A protein surface rich in arginine poses a double problem: a binder must accommodate the positive charges while also covering the hydrocarbon around them. The site here, on a DUF5615 domain-containing protein from Rubrobacteraceae, mixed arginines with nonpolar side chains across helix, strand and loop. All structures and all shifts in binding described here came from prediction, not from experiment.

Target sequence: MRLILDAHVSGPVVGEALKREGHDIFAVDQRPDLEGLSDENLLALAVEEGRVLVTANVRHFLPLLRQMSVRGESHPGCILIPRSVRSEDFGAIINGTLKLLECTSQEDWIDRVAWIPK

Starting binder, an 88-residue minibinder: MSREEARRESRQLIQYVRAGVSEEALRKAMRRFLRSHGELSPYEAFEVFQQVLFGEAPKVLSQERQDLLLDIFIDVKEEIDDEELARQ

Folding the sequences together gives this model.
Amino acid sequence: MRLILDAHVSGPVVGEALKREGHDIFAVDQRPDLEGLSDENLLALAVEEGRVLVTANVRHFLPLLRQMSVRGESHPGCILIPRSVRSEDFGAIINGTLKLLECTSQEDWIDRVAWIPK
Amino acid sequence: MSREEARRESRQLIQYVRAGVSEEALRKAMRRFLRSHGELSPYEAFEVFQQVLFGEAPKVLSQERQDLLLDIFIDVKEEIDDEELARQ
């Protein structure tokens, strides 16, 4: 699966673990040239690259995805990390992401929004 | 809980907004919904609610009322998450 990780999702820990499982990971926190990238531009990058977005920033991304849906625009999918999963709980993020991706294709994720299971 | 039951309850929340119930009443109803479905199932009430809000709410609610319902959902979900963290 092709994924993009929000800057607050650890590239060195979460990103590398997902790469070991065979996924293509774009980790924003490992790109200094993307420092300060807005949520709108991150979503646009995800769409342009055809990557499932992984983020804990539910408050900002859910409204953006709703506006895309209202406009009839497709997105490559989004995995939301709930506040009950601490940002340093890398195992929960890794294992929850892998479980959501299990037996799915890139096409199955178009317009899908799912939550890391607890 | 089945996805069909979660879908019906999500539609009921939309109808409460249409009926003009208070924000306090909406928050209580949302909390009851998320508490009763936050467990077990291969279906998550949050995903079902999001699908109904994105796909069905635009047909019957103004954008302003859709925004209100989404904000209430996020507020209540975060309250529940914070309560779960406090119990750890």

The binder faced the site with its third and fourth helices. Each candidate carried one change to the binder and was compared with the template, the best design up to that point.

## Candidate 1: D67Y

Binder D67, in helix 4, formed a salt bridge with target R66. With tyrosine there, the candidate ranked far worse. The ring lay against R66, and the tyrosine hydrogen-bonded to target Q67, while binder Q63 lost its own bond to that residue. These contacts were probably a poor exchange for a charge pair.

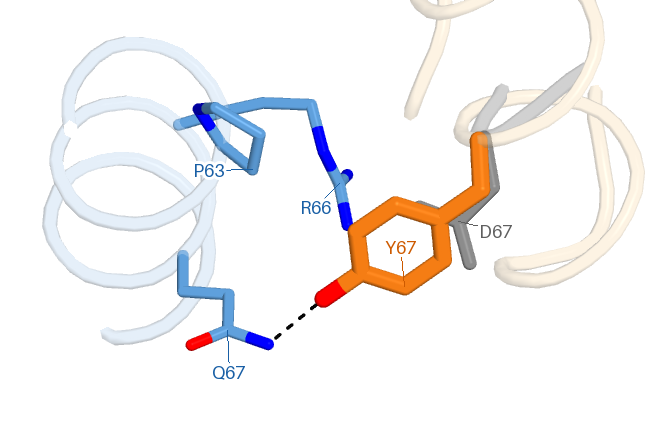
D67Y near target P63, R66 and Q67, with the old side chain in gray, the new one in orange and target residues in blue. Dashes in these pictures mark polar contacts in a single prediction; the text follows the consensus of the predictions, so the two can differ.

## Candidate 2: L85Y

Near the end of helix 4, L85 rested on target S84 and R86. Tyrosine left the ranking essentially unchanged, so the template stayed. It kept those contacts and added a hydrogen bond to R86, which may have been worth little at an edge where water competes.

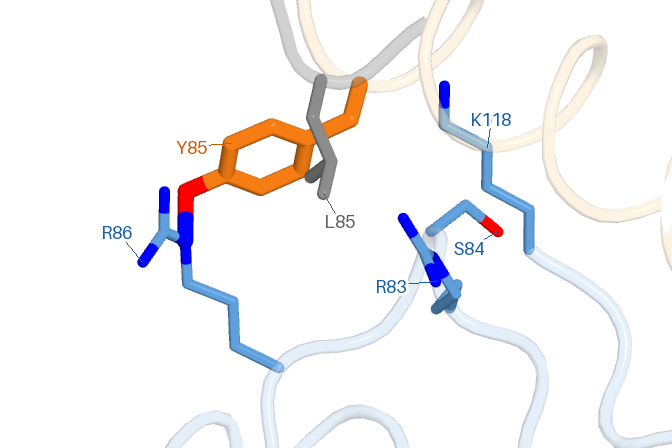
L85Y beside target R83, S84, R86 and K118.

## Candidate 3: E47D

This change shortened E47, the helix 3 partner of target R112 in a salt bridge. The candidate was expected to be a weaker binder. Aspartate lost the bridge and only grazed target V113, suggesting that the charge needed glutamate's extra methylene to reach its partner.

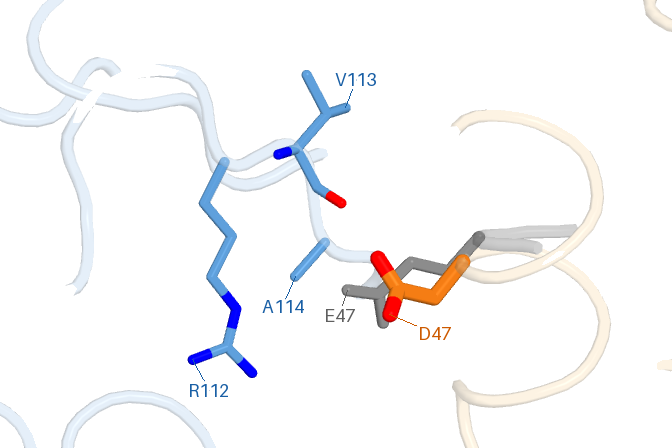
E47D with target R112, V113 and A114.

## Candidate 4: Y43E

Y43, in helix 3, had no persistent contact with the target. Replacing it with glutamate produced a candidate that ranked better and became the template. E43 packed against target W115 and P117. Its negative charge may also have suited the nearby target K118, although it made no salt bridge.

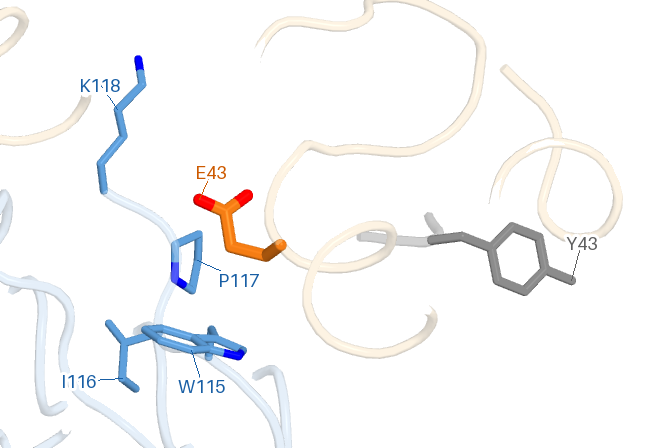
Y43E near target W115, I116, P117 and K118, with the old binder overlaid on the new pose.

## Candidate 5: E43K

Lysine reversed the charge of E43, which lay against target W115 and P117. A much weaker binder was predicted. K43 retained only the P117 contact, and binder E47 lost its bridge to target R112. With glutamate ahead of tyrosine and lysine well behind glutamate, the position appeared to respond to the target's positive charge.

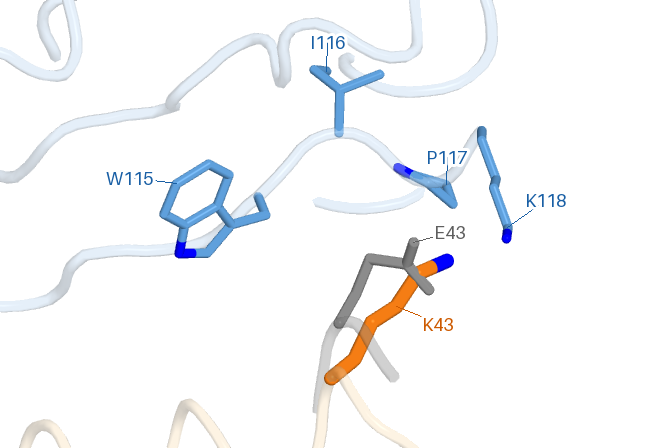
E43K near target W115, I116, P117 and K118.

## Candidate 6: L53Y

L53, a helix 3 residue without a lasting target contact, became tyrosine. This candidate ranked lower. Y53 packed on target R66 and hydrogen-bonded to it, but binder Q66 lost its bond to that arginine, and binder F54 stopped packing on target L65 and S69. The larger ring seemed to disturb its neighbours more than the new contacts repaid.

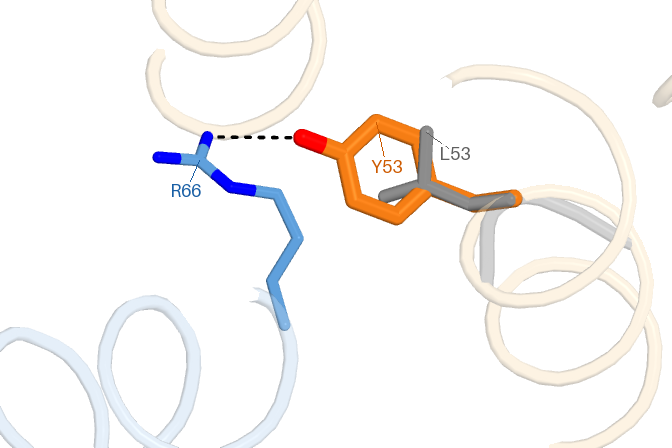
L53Y next to target R66.

## Candidate 7: F46Y

F46, in helix 3, lay against target W115, and tyrosine added a hydroxyl to its ring. The candidate ranked higher and was carried forward as the template, with E43 retained. Y46 still packed on W115, and binder E84 regained a salt bridge to target K118 seen in the starting design. The hydroxyl had no evident target partner, so the contacts did not clearly explain the gain.

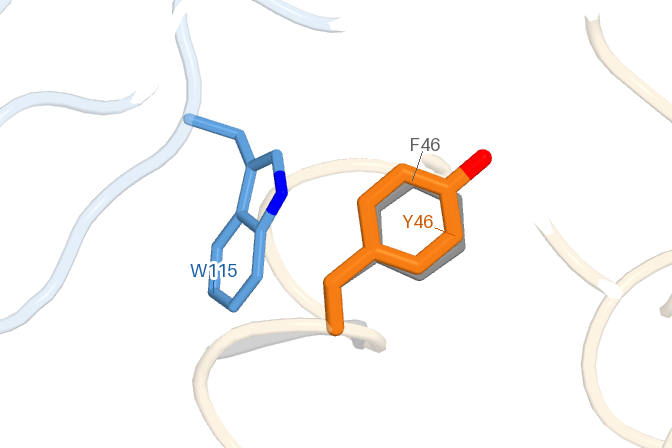
F46Y against target W115.

## Candidate 8: E47F

In this template, E47 paired with target R112 and also touched target V113. Phenylalanine in its place ranked much lower. The bridge disappeared, the ring scarcely reached V113, and binder Q50 lost its packing on target W115. Taken with the aspartate result, this suggested that both charge and length mattered.

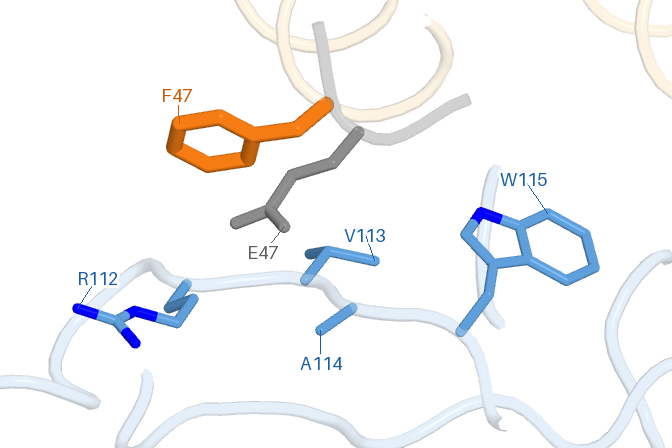
E47F with target R112, V113, A114 and W115.

## Candidate 9: L53Y

L53 still had no steady partner on the target when tyrosine was tried in the Y46 background. The result ranked worse than the template. Y53 again engaged target R66, while binder Q63 and Q66 both lost their hydrogen bonds to it. Competition for an arginine that was already well supplied was a plausible cause.

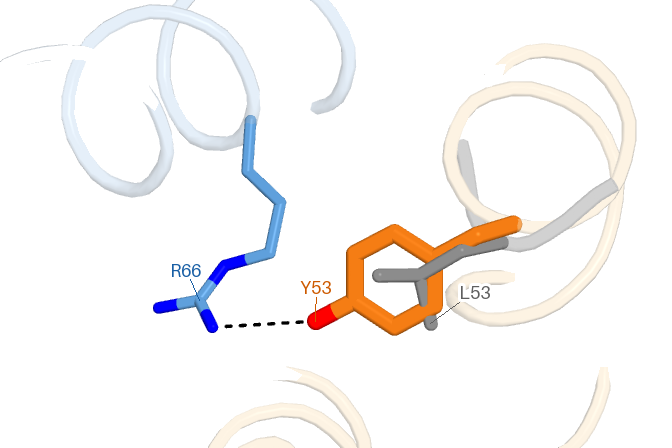
L53Y next to target R66.

## Candidate 10: Q50L

Q50, in helix 3, packed against target V113 and W115. With leucine, no real difference in binding was expected, and the change was not kept. L50 preserved both contacts and also reached target L62. The position apparently tolerated a polar or nonpolar side chain of about this size.

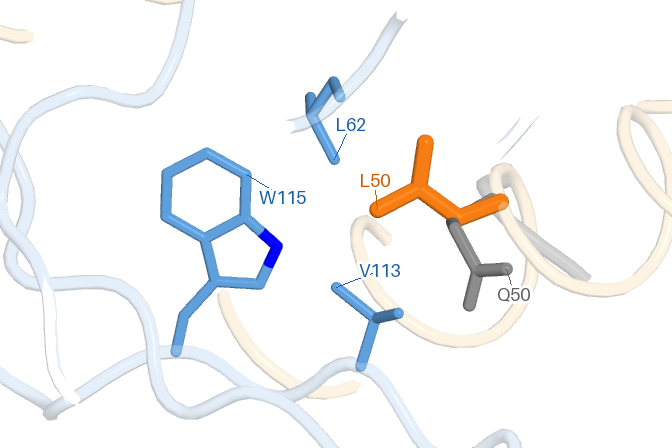
Q50L among target L62, V113 and W115.

## Candidate 11: Q66L

Binder Q66, in helix 4, both packed on target R66 and hydrogen-bonded to it. The leucine candidate was predicted to bind more weakly. Packing survived, but leucine's side chain cannot accept a hydrogen bond, which likely accounted for the drop.

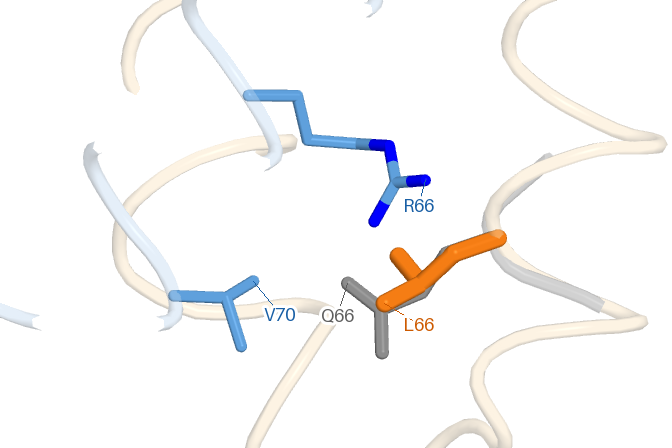
Binder change Q66L beside target R66 and V70.

## Candidate 12: F54A

Alanine removed the ring of F54, which reached from helix 3 to target L62, L65, R66 and S69. The ranking fell sharply. A54 only brushed S69, and binder Q63 and Q66 each lost an interaction with target R66. The ring had probably both covered nonpolar surface and helped hold that arginine in place.

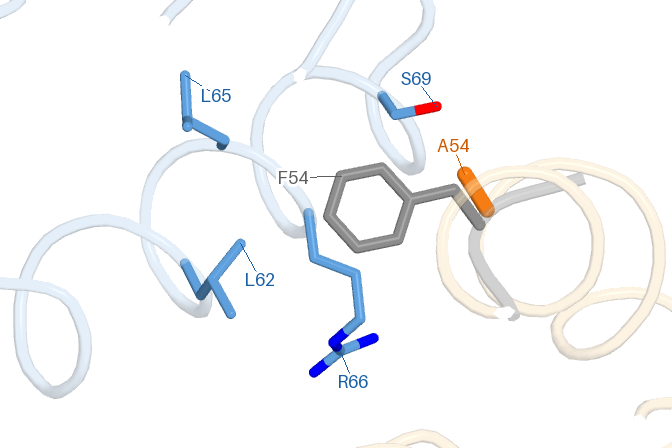
F54A facing target L62, L65, R66 and S69.

## Candidate 13: D75N

D75, in helix 4, made a salt bridge with target R59. Its neutral counterpart, asparagine, ranked about level with the template and was set aside. N75 hydrogen-bonded to the same arginine. Binder D71 and E78 also paired with R59, perhaps making this charge dispensable.

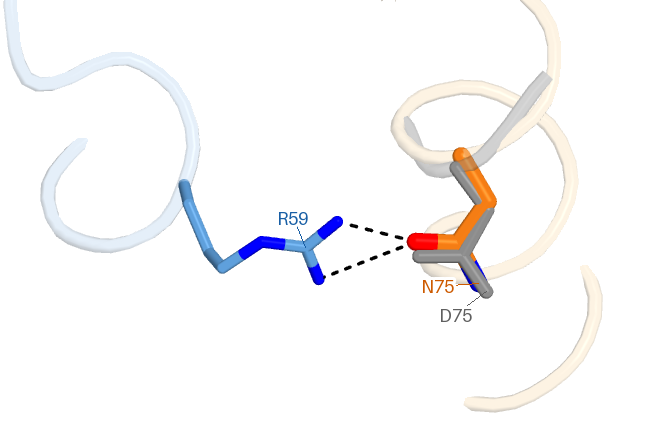
D75N beside target R59.

## Candidate 14: D81H

D81, in helix 4, hydrogen-bonded to the backbone of target R83 and packed on R83 and its neighbour S84. Histidine gave what was expected to be a far weaker binder. Only the S84 contact remained, and binder L70 and F73 lost packing on target R66 and L62, respectively. A small carboxylate probably fitted this loop in a way the bulkier ring could not.

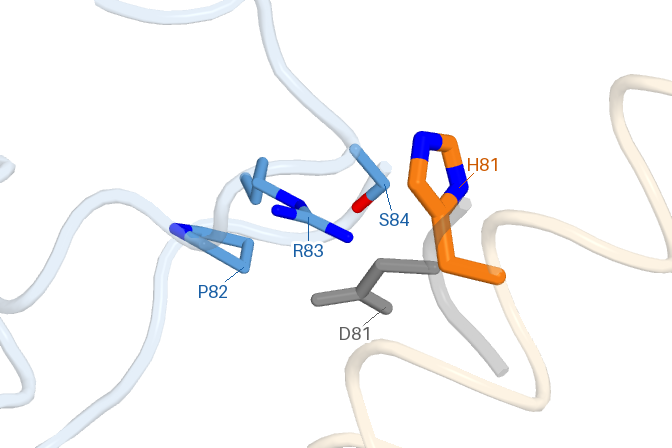
D81H at the target loop containing P82, R83 and S84.

## Candidate 15: K77N

K77, in helix 4, laid its long side chain against target W115. Asparagine made no appreciable difference to the ranking and was not adopted. N77 hardly touched W115, but binder E43 and Y46 gained hydrogen bonds to target K118, which may have offset the lost packing.

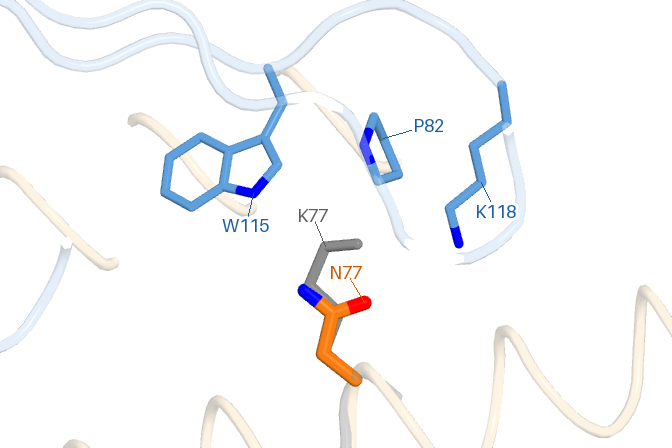
K77N near target P82, W115 and K118.

## Candidate 16: L85N

Asparagine replaced L85, which sat against target S84 and R86. The candidate ranked much like the template, which was retained. N85 traded that packing for a hydrogen bond to the backbone of target R83. As with tyrosine, this peripheral position seemed indifferent to the kind of contact it made.

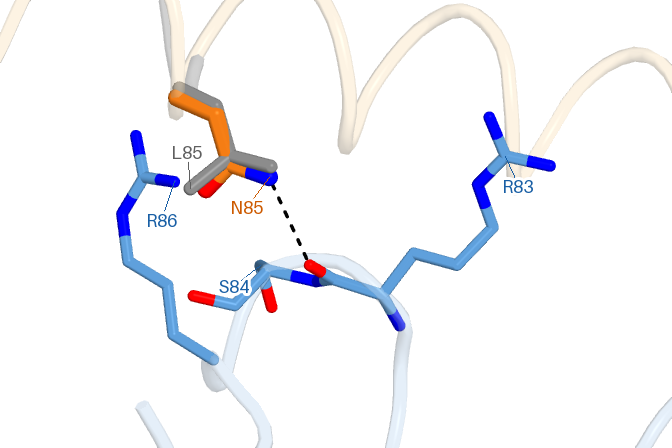
L85N beside target R83, S84 and R86.

## Candidate 17: D81P

Proline took the place of D81, the residue bonded to the target R83 backbone and resting on R83 and S84. This candidate ranked far below the template. P81 held no stable target contact. Proline may have distorted helix 4, but histidine had also lost the backbone bond, pointing to that interaction as a shared cause.

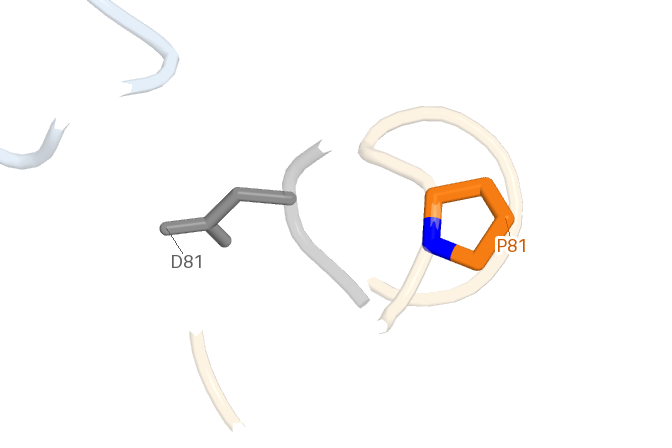
D81P with the old binder overlaid on the new pose and no target residue near enough to draw.

## What the predictions favor

The best design was candidate 7, which combined Y43E and F46Y. It ranked far better than the starting binder, and its interface was predicted with confidence.

Final sequence: MSREEARRESRQLIQYVRAGVSEEALRKAMRRFLRSHGELSPEEAYEVFQQVLFGEAPKVLSQERQDLLLDIFIDVKEEIDDEELARQ

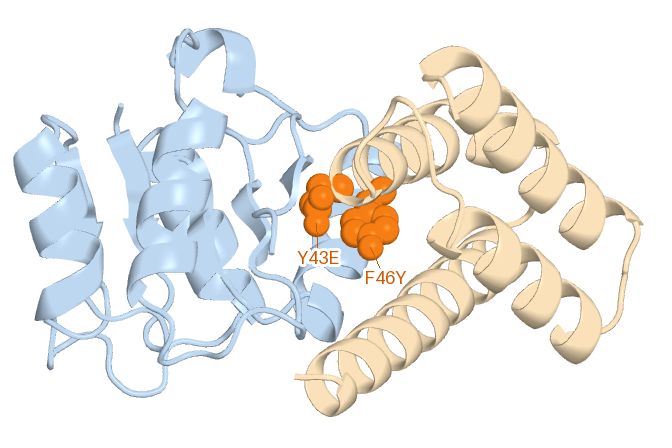
The whole final complex, with the target in pale blue, the binder in pale orange and the side chains changed by Y43E and F46Y as orange spheres.

The predictions favored acidic binder side chains of suitable length: glutamate at 47 for target R112, aspartate at 67 for target R66, aspartate at 81 for the target R83 backbone, and glutamate at 43 beside target W115 and P117. They also favored a large ring at binder position 54 over target L62 and L65, tyrosine at 46 against target W115, and a hydrogen-bond acceptor at 66 for target R66.

Binder L70, F73 and I74 supplied further packing around target L62, while binder D71, E78 and D82 paired with target R59 or R83, though none was varied. Binder positions 50, 75, 77 and 85 tolerated the changes tried.

The changes to avoid, by these predictions, were a positive charge at binder position 43, a tyrosine at 53 crowding target R66, removal of the ring at 54 or the amide at 66, and replacement of the acids at 47, 67 or 81.